# Side-chain edits in a minibinder for a Campylobacter DUF5675 protein

The target was a DUF5675 domain-containing protein from Campylobacter.

Target sequence: MRIKINRFKNIHDGTIGKLTITDDGKRLFECFTLEPAGADTTERGKDRRIPAGRYQMEWYASPSQKRMCPLLYSELVPKERYILIHPGNFPKDTAGCILVGDGYNAAGVSNSVRTYNSFFKICTGKHIEFIEITNEEGI

Starting binder sequence: MSSLGRALYNVEMISKMPIDEVEVYLKAFIYMTKDFSKEEIKKVIKTLKRILKNSEKIPKNSIKVLKELKKYLEKKV

A model of the two together, with the target as the first chain:
């Protein structure tokens, strides 16, 4: 399975993207994402969106989220940055992480807990080859 | 932290939190351990045995996940 997040829209304090999950060329799941506003950064403590590129993931039992979450990492963004995919509707909920929702507006994403639970069910027990993050032009 | 270190941490944390979906969590742990050596699997089993000895403080669904994970991993060694 492959996960793609394509960032396509800026909002006031955030970036909206589209998350798709594919397996053998078939689309299994899609939702919207919310990340911090750009620009892309590798710096700790900036609470900004991570660079476009390919990421590996591991499952992380988050004490604060009280659930298993994907922890994204790469050569440029080490595991110690704790960049997660987790529930949350608003930019203030992200702290550099990636939130998911079934819709979006100028303030954030909607129904994040339900959307995350669906995402989690699709991903568990599957081999995730990578998570690819891309920026559309002008993002 | 190593993949083994993360797995051991996740086992500890699941023992302390309520979860709502046994099957989904079990699949996540199976994926996490899929490429472990027999030595790494034995270390996870050792931690599971220790935690389950004091299961009175563990949430019900977490007990189910940890027991099923232990059973699964024991078949791999």
């Amino acid at each position: 399975m492959r996960i793609k997040i394509n960032r396509f829209k800026n909002i006031h304090d955030g970036t909206i993207g589209k998350l798709t999950i594919t397996d053998d060329g078939k689309r299994l799941f899609e939702c919207f994402t919310l990340e911090p506003a750009g620009a892309d950064t590798t710096e700790r403590g900036k609470d900004r969106r991570i660079p476009a590129g390919r990421y590996q993931m591991e499952w992380y039992a988050s004490p604060s989220q009280k659930r298993m979450c994907p922890l994204l990492y790469s050569e440029l963004v080490p595991k110690e940055r704790y960049i997660l995919i987790h529930p949350g509707n608003f930019p203030k909920d992200t702290a550099g992480c990636i939130l998911v929702g079934d819709g979006y507006n100028a303030a954030g994403v909607s129904n994040s807990v339900r959307t995350y639970n669906s995402f989690f069910k699709i991903c568990t027990g599957k081999h995730i080859e990578f998570i690819e993050i891309t920026n559309e032009e002008g993002i | 932290m190593s993949s083994l270190g993360r797995a051991l941490y996740n086992v500890e944390m699941i023992s302390k939190m309520p979860i709502d979906e046994v099957e989904v969590y079990l699949k996540a742990f199976i994926y996490m351990t899929k490429d472990f050596s027999k030595e790494e699997i034995k270390k996870v089993i050792k931690t599971l045995k220790r935690i389950l000895k004091n299961s009175e403080k563990i949430p019900k669904n977490s007990i189910k996940v940890l027991k099923e994970l232990k059973k699964y991993l024991e078949k791999k060694v």

All structures and effects on binding described here were computed, not measured, and are at best plausible estimates.

Trial 1. Changing valine 24 to glutamate, in the binder's second helix, was predicted to weaken binding greatly. Valine had rested against the target's Phe120, Lys121 and Thr124, whereas the variant could not be placed reliably. A charge beside this partly nonpolar patch was apparently costly in this design, and the starting sequence remained the baseline.

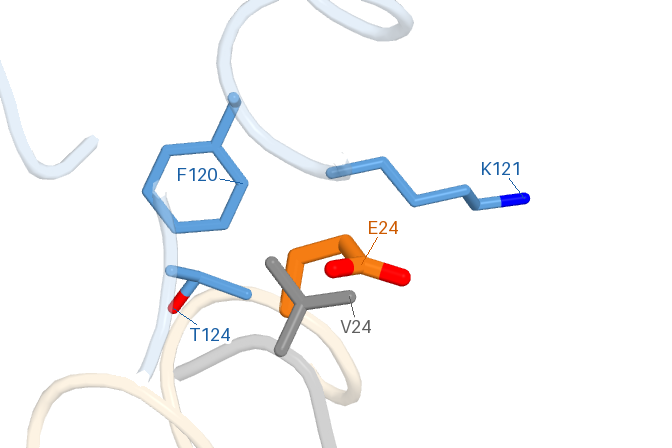
Valine 24 (gray) to glutamate (orange), with target Phe120, Lys121 and Thr124 in blue. Each close-up shows one of several predicted models, with close polar atoms joined by dashes; the text counts only contacts that most of the models share.

Trial 2. In the first helix, asparagine 10 to methionine was predicted to be very damaging. Asparagine had hydrogen-bonded to the backbone of target Trp59 and Ala61 while touching Tyr60, Ala61 and Met68. Methionine lacks the amide for those bonds, which may explain why no dependable complex emerged.

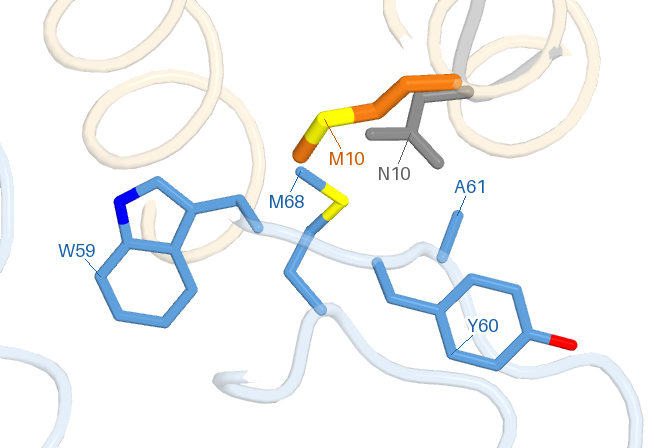
Asparagine 10 to methionine, overlaid on the earlier pose, with target Trp59, Tyr60, Ala61 and Met68.

Trial 3. Phenylalanine 29 to leucine, in the second helix, was predicted to strengthen binding and entered the baseline. Both side chains lay against target Met68, but the binder's Ala28 now reached that methionine too. The smaller leucine may have let the helix settle closer.

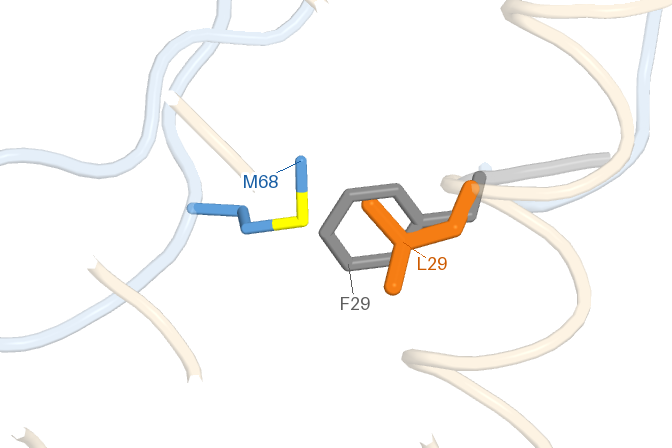
Phenylalanine 29 to leucine, beside target Met68.

Trial 4. With asparagine 10 changed to leucine, the design was expected to be a far weaker binder. It had no convincing placement on the target. Leucine is close to asparagine in size, so the likely fault was its inability to hydrogen-bond to the backbone of target Trp59 and Ala61.

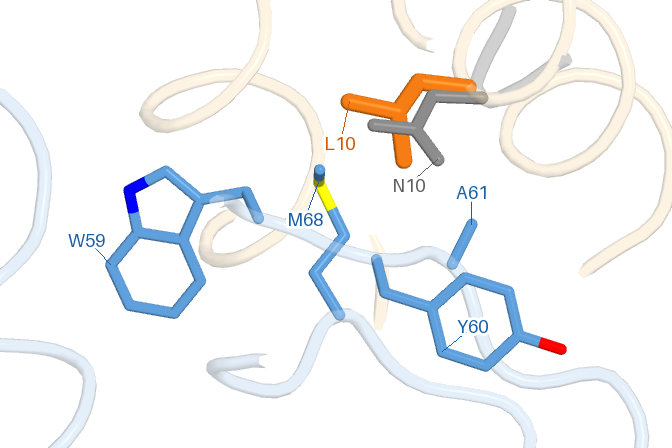
Asparagine 10 to leucine, overlaid on the earlier pose, with target Trp59, Tyr60, Ala61 and Met68.

Trial 5. Tyrosine 9 to histidine, in the first helix, was predicted to diminish binding sharply. Tyrosine had leaned on target Tyr60, and with the smaller, more polar ring the binder's position became uncertain. This baseline seemed to depend on the broader aromatic contact.

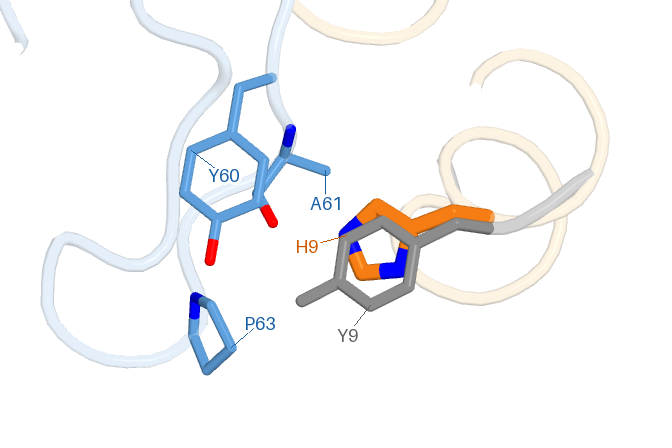
Tyrosine 9 to histidine, overlaid on the earlier pose, with target Tyr60, Ala61 and Pro63.

Trial 6. Changing tyrosine 9 to leucine gave a design predicted to bind much worse. No reliable arrangement replaced the contact with target Tyr60, suggesting that a nonpolar but branched side chain could not stand in for the flat ring.

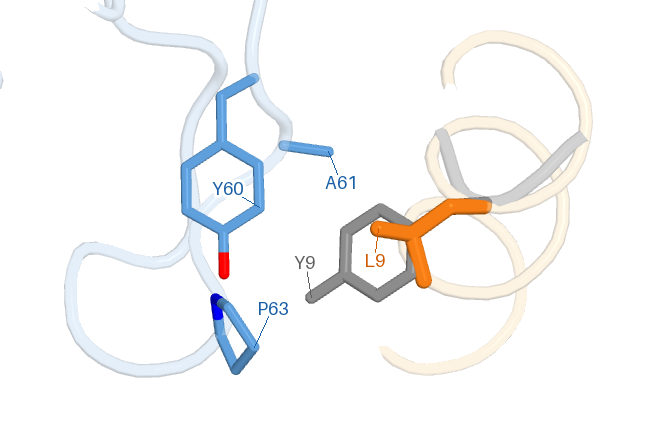
Tyrosine 9 to leucine, with target Tyr60, Ala61 and Pro63.

Trial 7. Glutamate 21 to phenylalanine, in the loop before the second helix, was predicted to boost binding and was carried forward. A salt bridge to target Lys121 gave way to packing against Asn117, Phe120 and Lys121. The binder's Tyr25 gained a hydrogen bond to the backbone of target Met68, while its Val24 and Ala28 lost backbone hydrogen bonds to target Thr124. Covering this helix face with a ring was probably worth more than the ion pair.

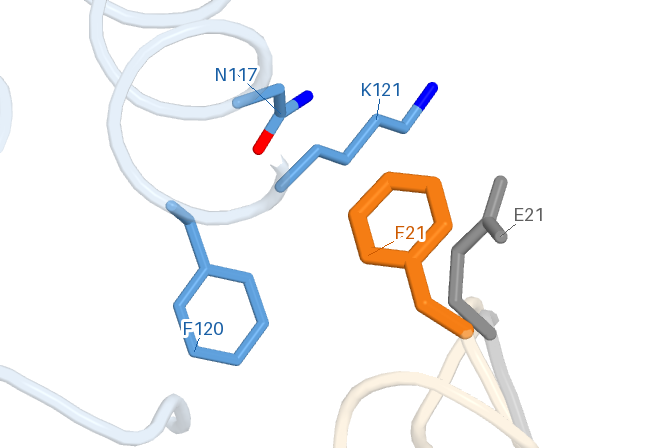
Glutamate 21 to phenylalanine, with target Asn117, Phe120 and Lys121.

Trial 8. At the binder's amino terminus, methionine 1 to tyrosine was predicted to weaken binding and was dropped. Methionine had only grazed target Lys79 and Glu80, and the tyrosine residue made a backbone hydrogen bond to Lys79. These contacts did not explain the result.

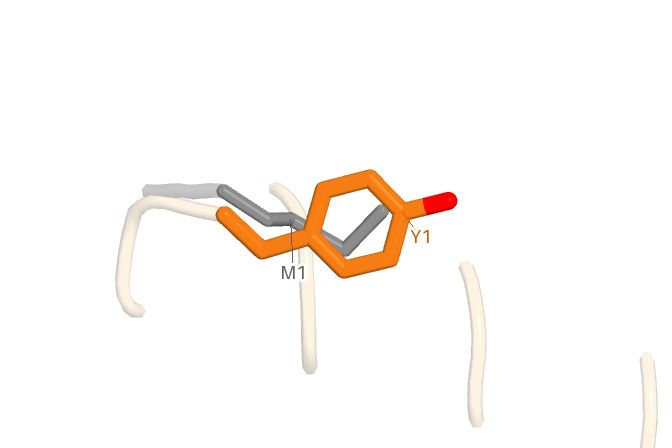
Methionine 1 to tyrosine, with no target residue near enough to draw.

Trial 9. Valine 24 to glutamate, now made alongside Phe21 and Leu29, was predicted to strengthen binding greatly and set a new baseline. Glutamate touched target Phe120, Lys121 and Thr124 just as valine had, so contacts alone did not explain the reversal from trial 1. Possibly a negative charge suited the surroundings of Lys121 once the binder's own Glu21 was no longer nearby to repel it, although no salt bridge appeared.

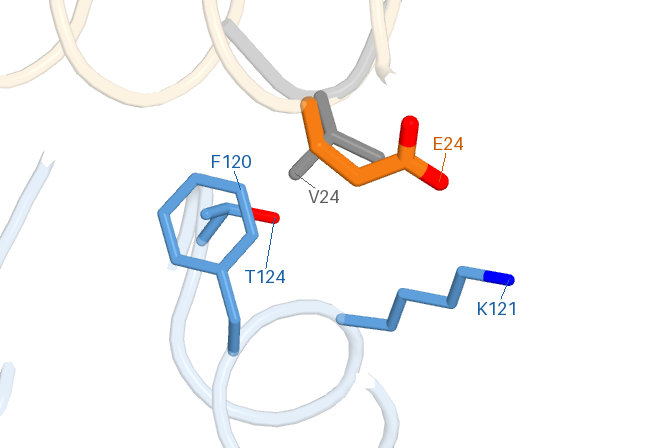
Valine 24 to glutamate, with target Phe120, Lys121 and Thr124.

Trial 10. Alanine 28 to tryptophan, in the second helix, was predicted to be severely damaging. In this baseline the alanine sat against target Trp59. The variant found no trustworthy fit, most likely because an indole could not occupy a space suited to a methyl group.

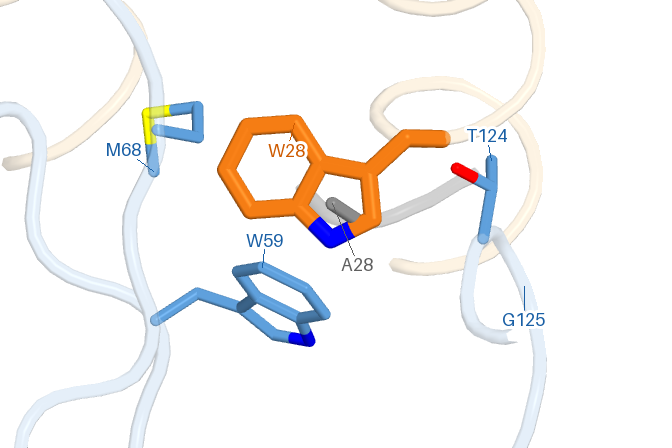
Alanine 28 to tryptophan, with target Trp59, Met68, Thr124 and Gly125.

Trial 11. Returning phenylalanine 21 to glutamate was predicted to diminish binding drastically. Without the ring against target Asn117, Phe120 and Lys121, the complex was poorly defined. As in trial 1, glutamates occupied binder positions 21 and 24 together, and Leu29 did not rescue them. The benefit of Glu24 therefore appeared to depend on position 21.

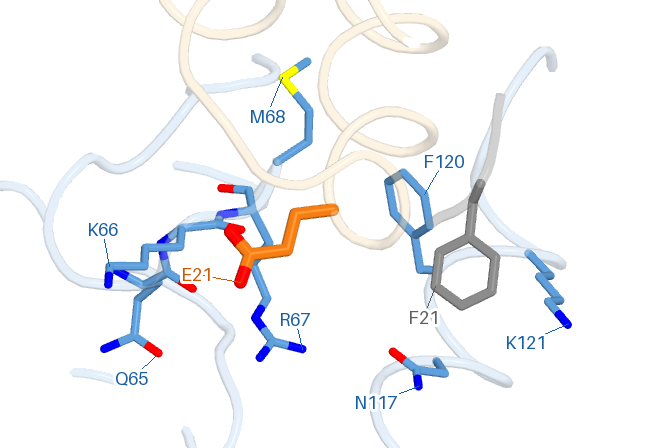
Phenylalanine 21 to glutamate, overlaid on the earlier pose, with target residues including Met68, Asn117, Phe120 and Lys121.

Trial 12. Lysine 27 to arginine, in the second helix, was predicted to be tolerated, with no real gain, so lysine stayed. Each lay against target Thr124, a contact that either long, positively charged side chain could apparently supply.

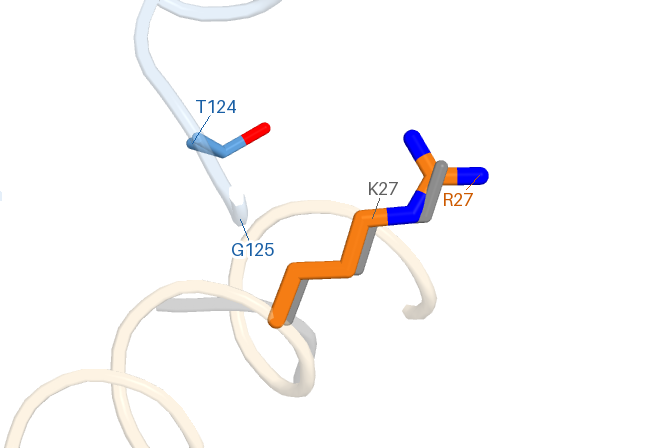
Lysine 27 to arginine, with target Thr124 and Gly125.

Trial 13. Tyrosine 9 to phenylalanine was predicted to leave binding essentially unchanged and was not adopted. The ring kept its contact with target Tyr60 and also reached Pro63, implying that the tyrosine hydroxyl contributed little.

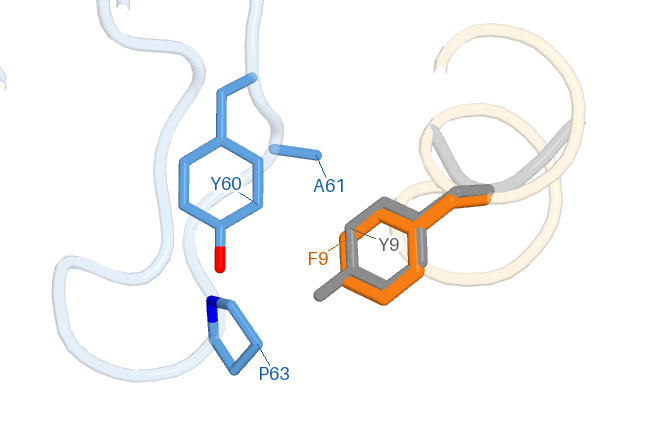
Tyrosine 9 to phenylalanine, with target Tyr60, Ala61 and Pro63.

Trial 14. On the current baseline, asparagine 10 to methionine was expected to give a much weaker binder. Removing the amide that bonded to the backbone of target Trp59 and Ala61 again left the docking uncertain. The improvements elsewhere did not compensate.

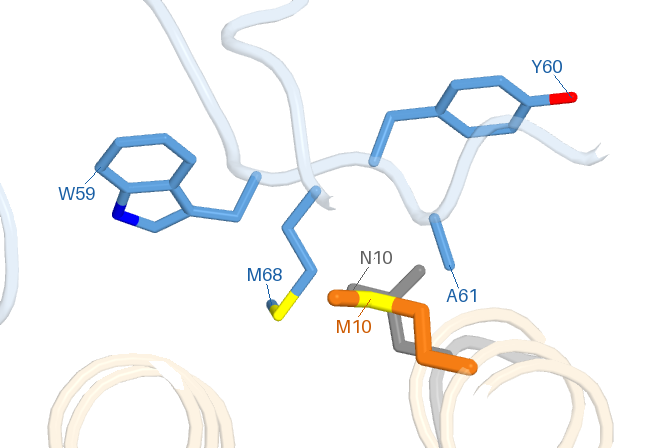
Asparagine 10 to methionine, with target Trp59, Tyr60, Ala61 and Met68.

Trial 15. Methionine 17 to alanine, in the loop after the first helix, was predicted to weaken binding greatly. Methionine had reached target Ala61 and Lys66, whereas alanine made no lasting contact. The binder's Met13 also shifted from target Pro63 to Ala61, and its Ile14 lost contact with target Met68. The long side chain probably helped seat its neighbours as well as itself.

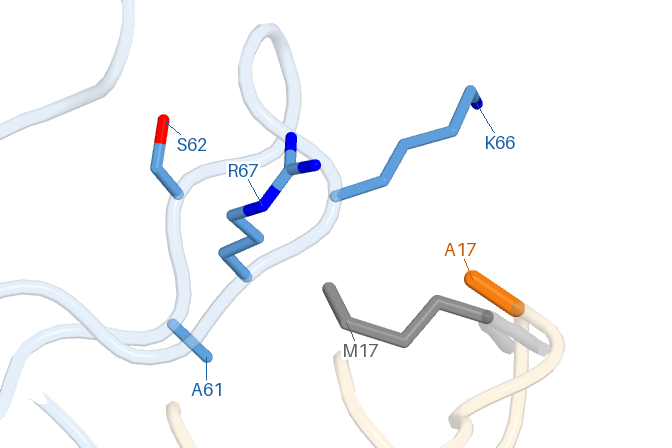
Methionine 17 to alanine, with target Ala61, Ser62, Lys66 and Arg67.

Trial 16. With phenylalanine 21 changed to aspartate, the design was predicted to bind far worse. Packing against target Asn117, Phe120 and Lys121 shrank to a glancing contact with Lys121. The short carboxylate presumably covered too little surface and may also have repelled the binder's Glu24.

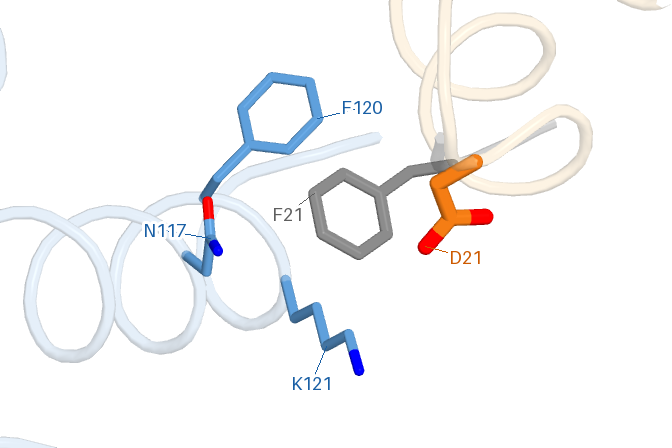
Phenylalanine 21 to aspartate, with target Asn117, Phe120 and Lys121.

Trial 17. Tyrosine 9 to histidine was predicted to be tolerated this time, though without an advantage, and the baseline kept tyrosine. Histidine stayed against target Tyr60 and hydrogen-bonded to the backbone of Ala61. The binder's Met17 and Tyr31 gained contacts with target Arg67 and Gly125, respectively. Phe21 and Glu24, both added since trial 5, may have anchored the binder well enough to permit the smaller ring.

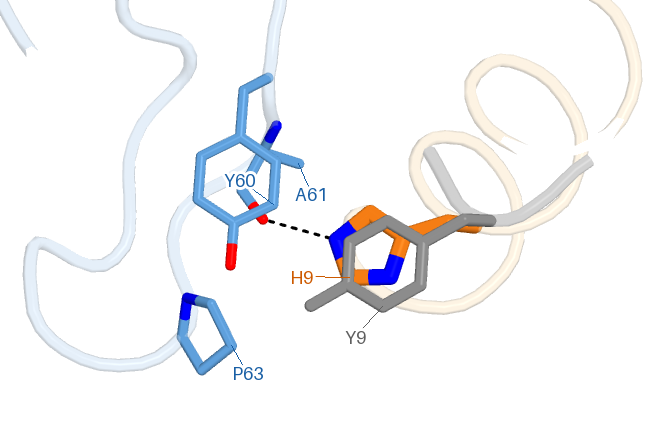
Tyrosine 9 to histidine, with target Tyr60, Ala61 and Pro63.

The best design was that of trial 9, combining phenylalanine 29 to leucine, glutamate 21 to phenylalanine and valine 24 to glutamate. It was predicted to bind far better than the start, through a confidently modelled interface.

Final binder sequence: MSSLGRALYNVEMISKMPIDFVEEYLKALIYMTKDFSKEEIKKVIKTLKRILKNSEKIPKNSIKVLKELKKYLEKKV

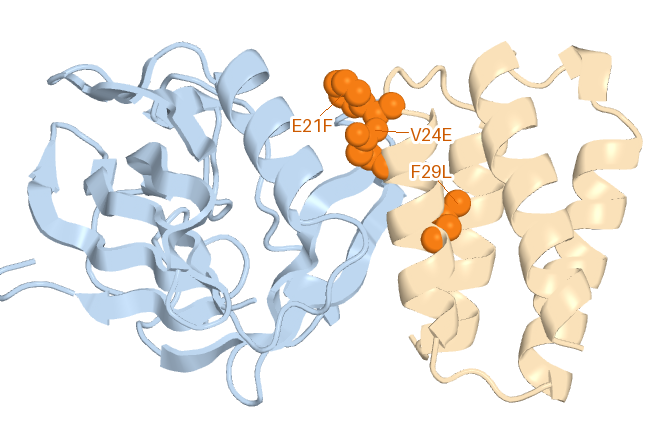
The final complex, with the target pale blue, the binder pale orange and the changed side chains as orange spheres.

Along the target's strands, the predictions favored a binder with asparagine at position 10 to hydrogen-bond to the backbone of Trp59 and Ala61, and a long side chain such as methionine at 17 to reach Ala61 and Lys66. They also favored an aromatic ring at binder position 9 against target Tyr60, a small residue at 28 against Trp59, and leucine over phenylalanine at 29. On the target helix bearing Phe120 and Lys121, they favored phenylalanine at binder position 21 and, with that in place, glutamate at 24. They disfavored nonpolar replacements at 10, truncation at 17, great bulk at 28, tyrosine at 1, and acidic residues at both 21 and 24. Leucine and histidine at 9 were predicted to be damaging before Phe21 and Glu24 were present, and histidine was tolerated afterward.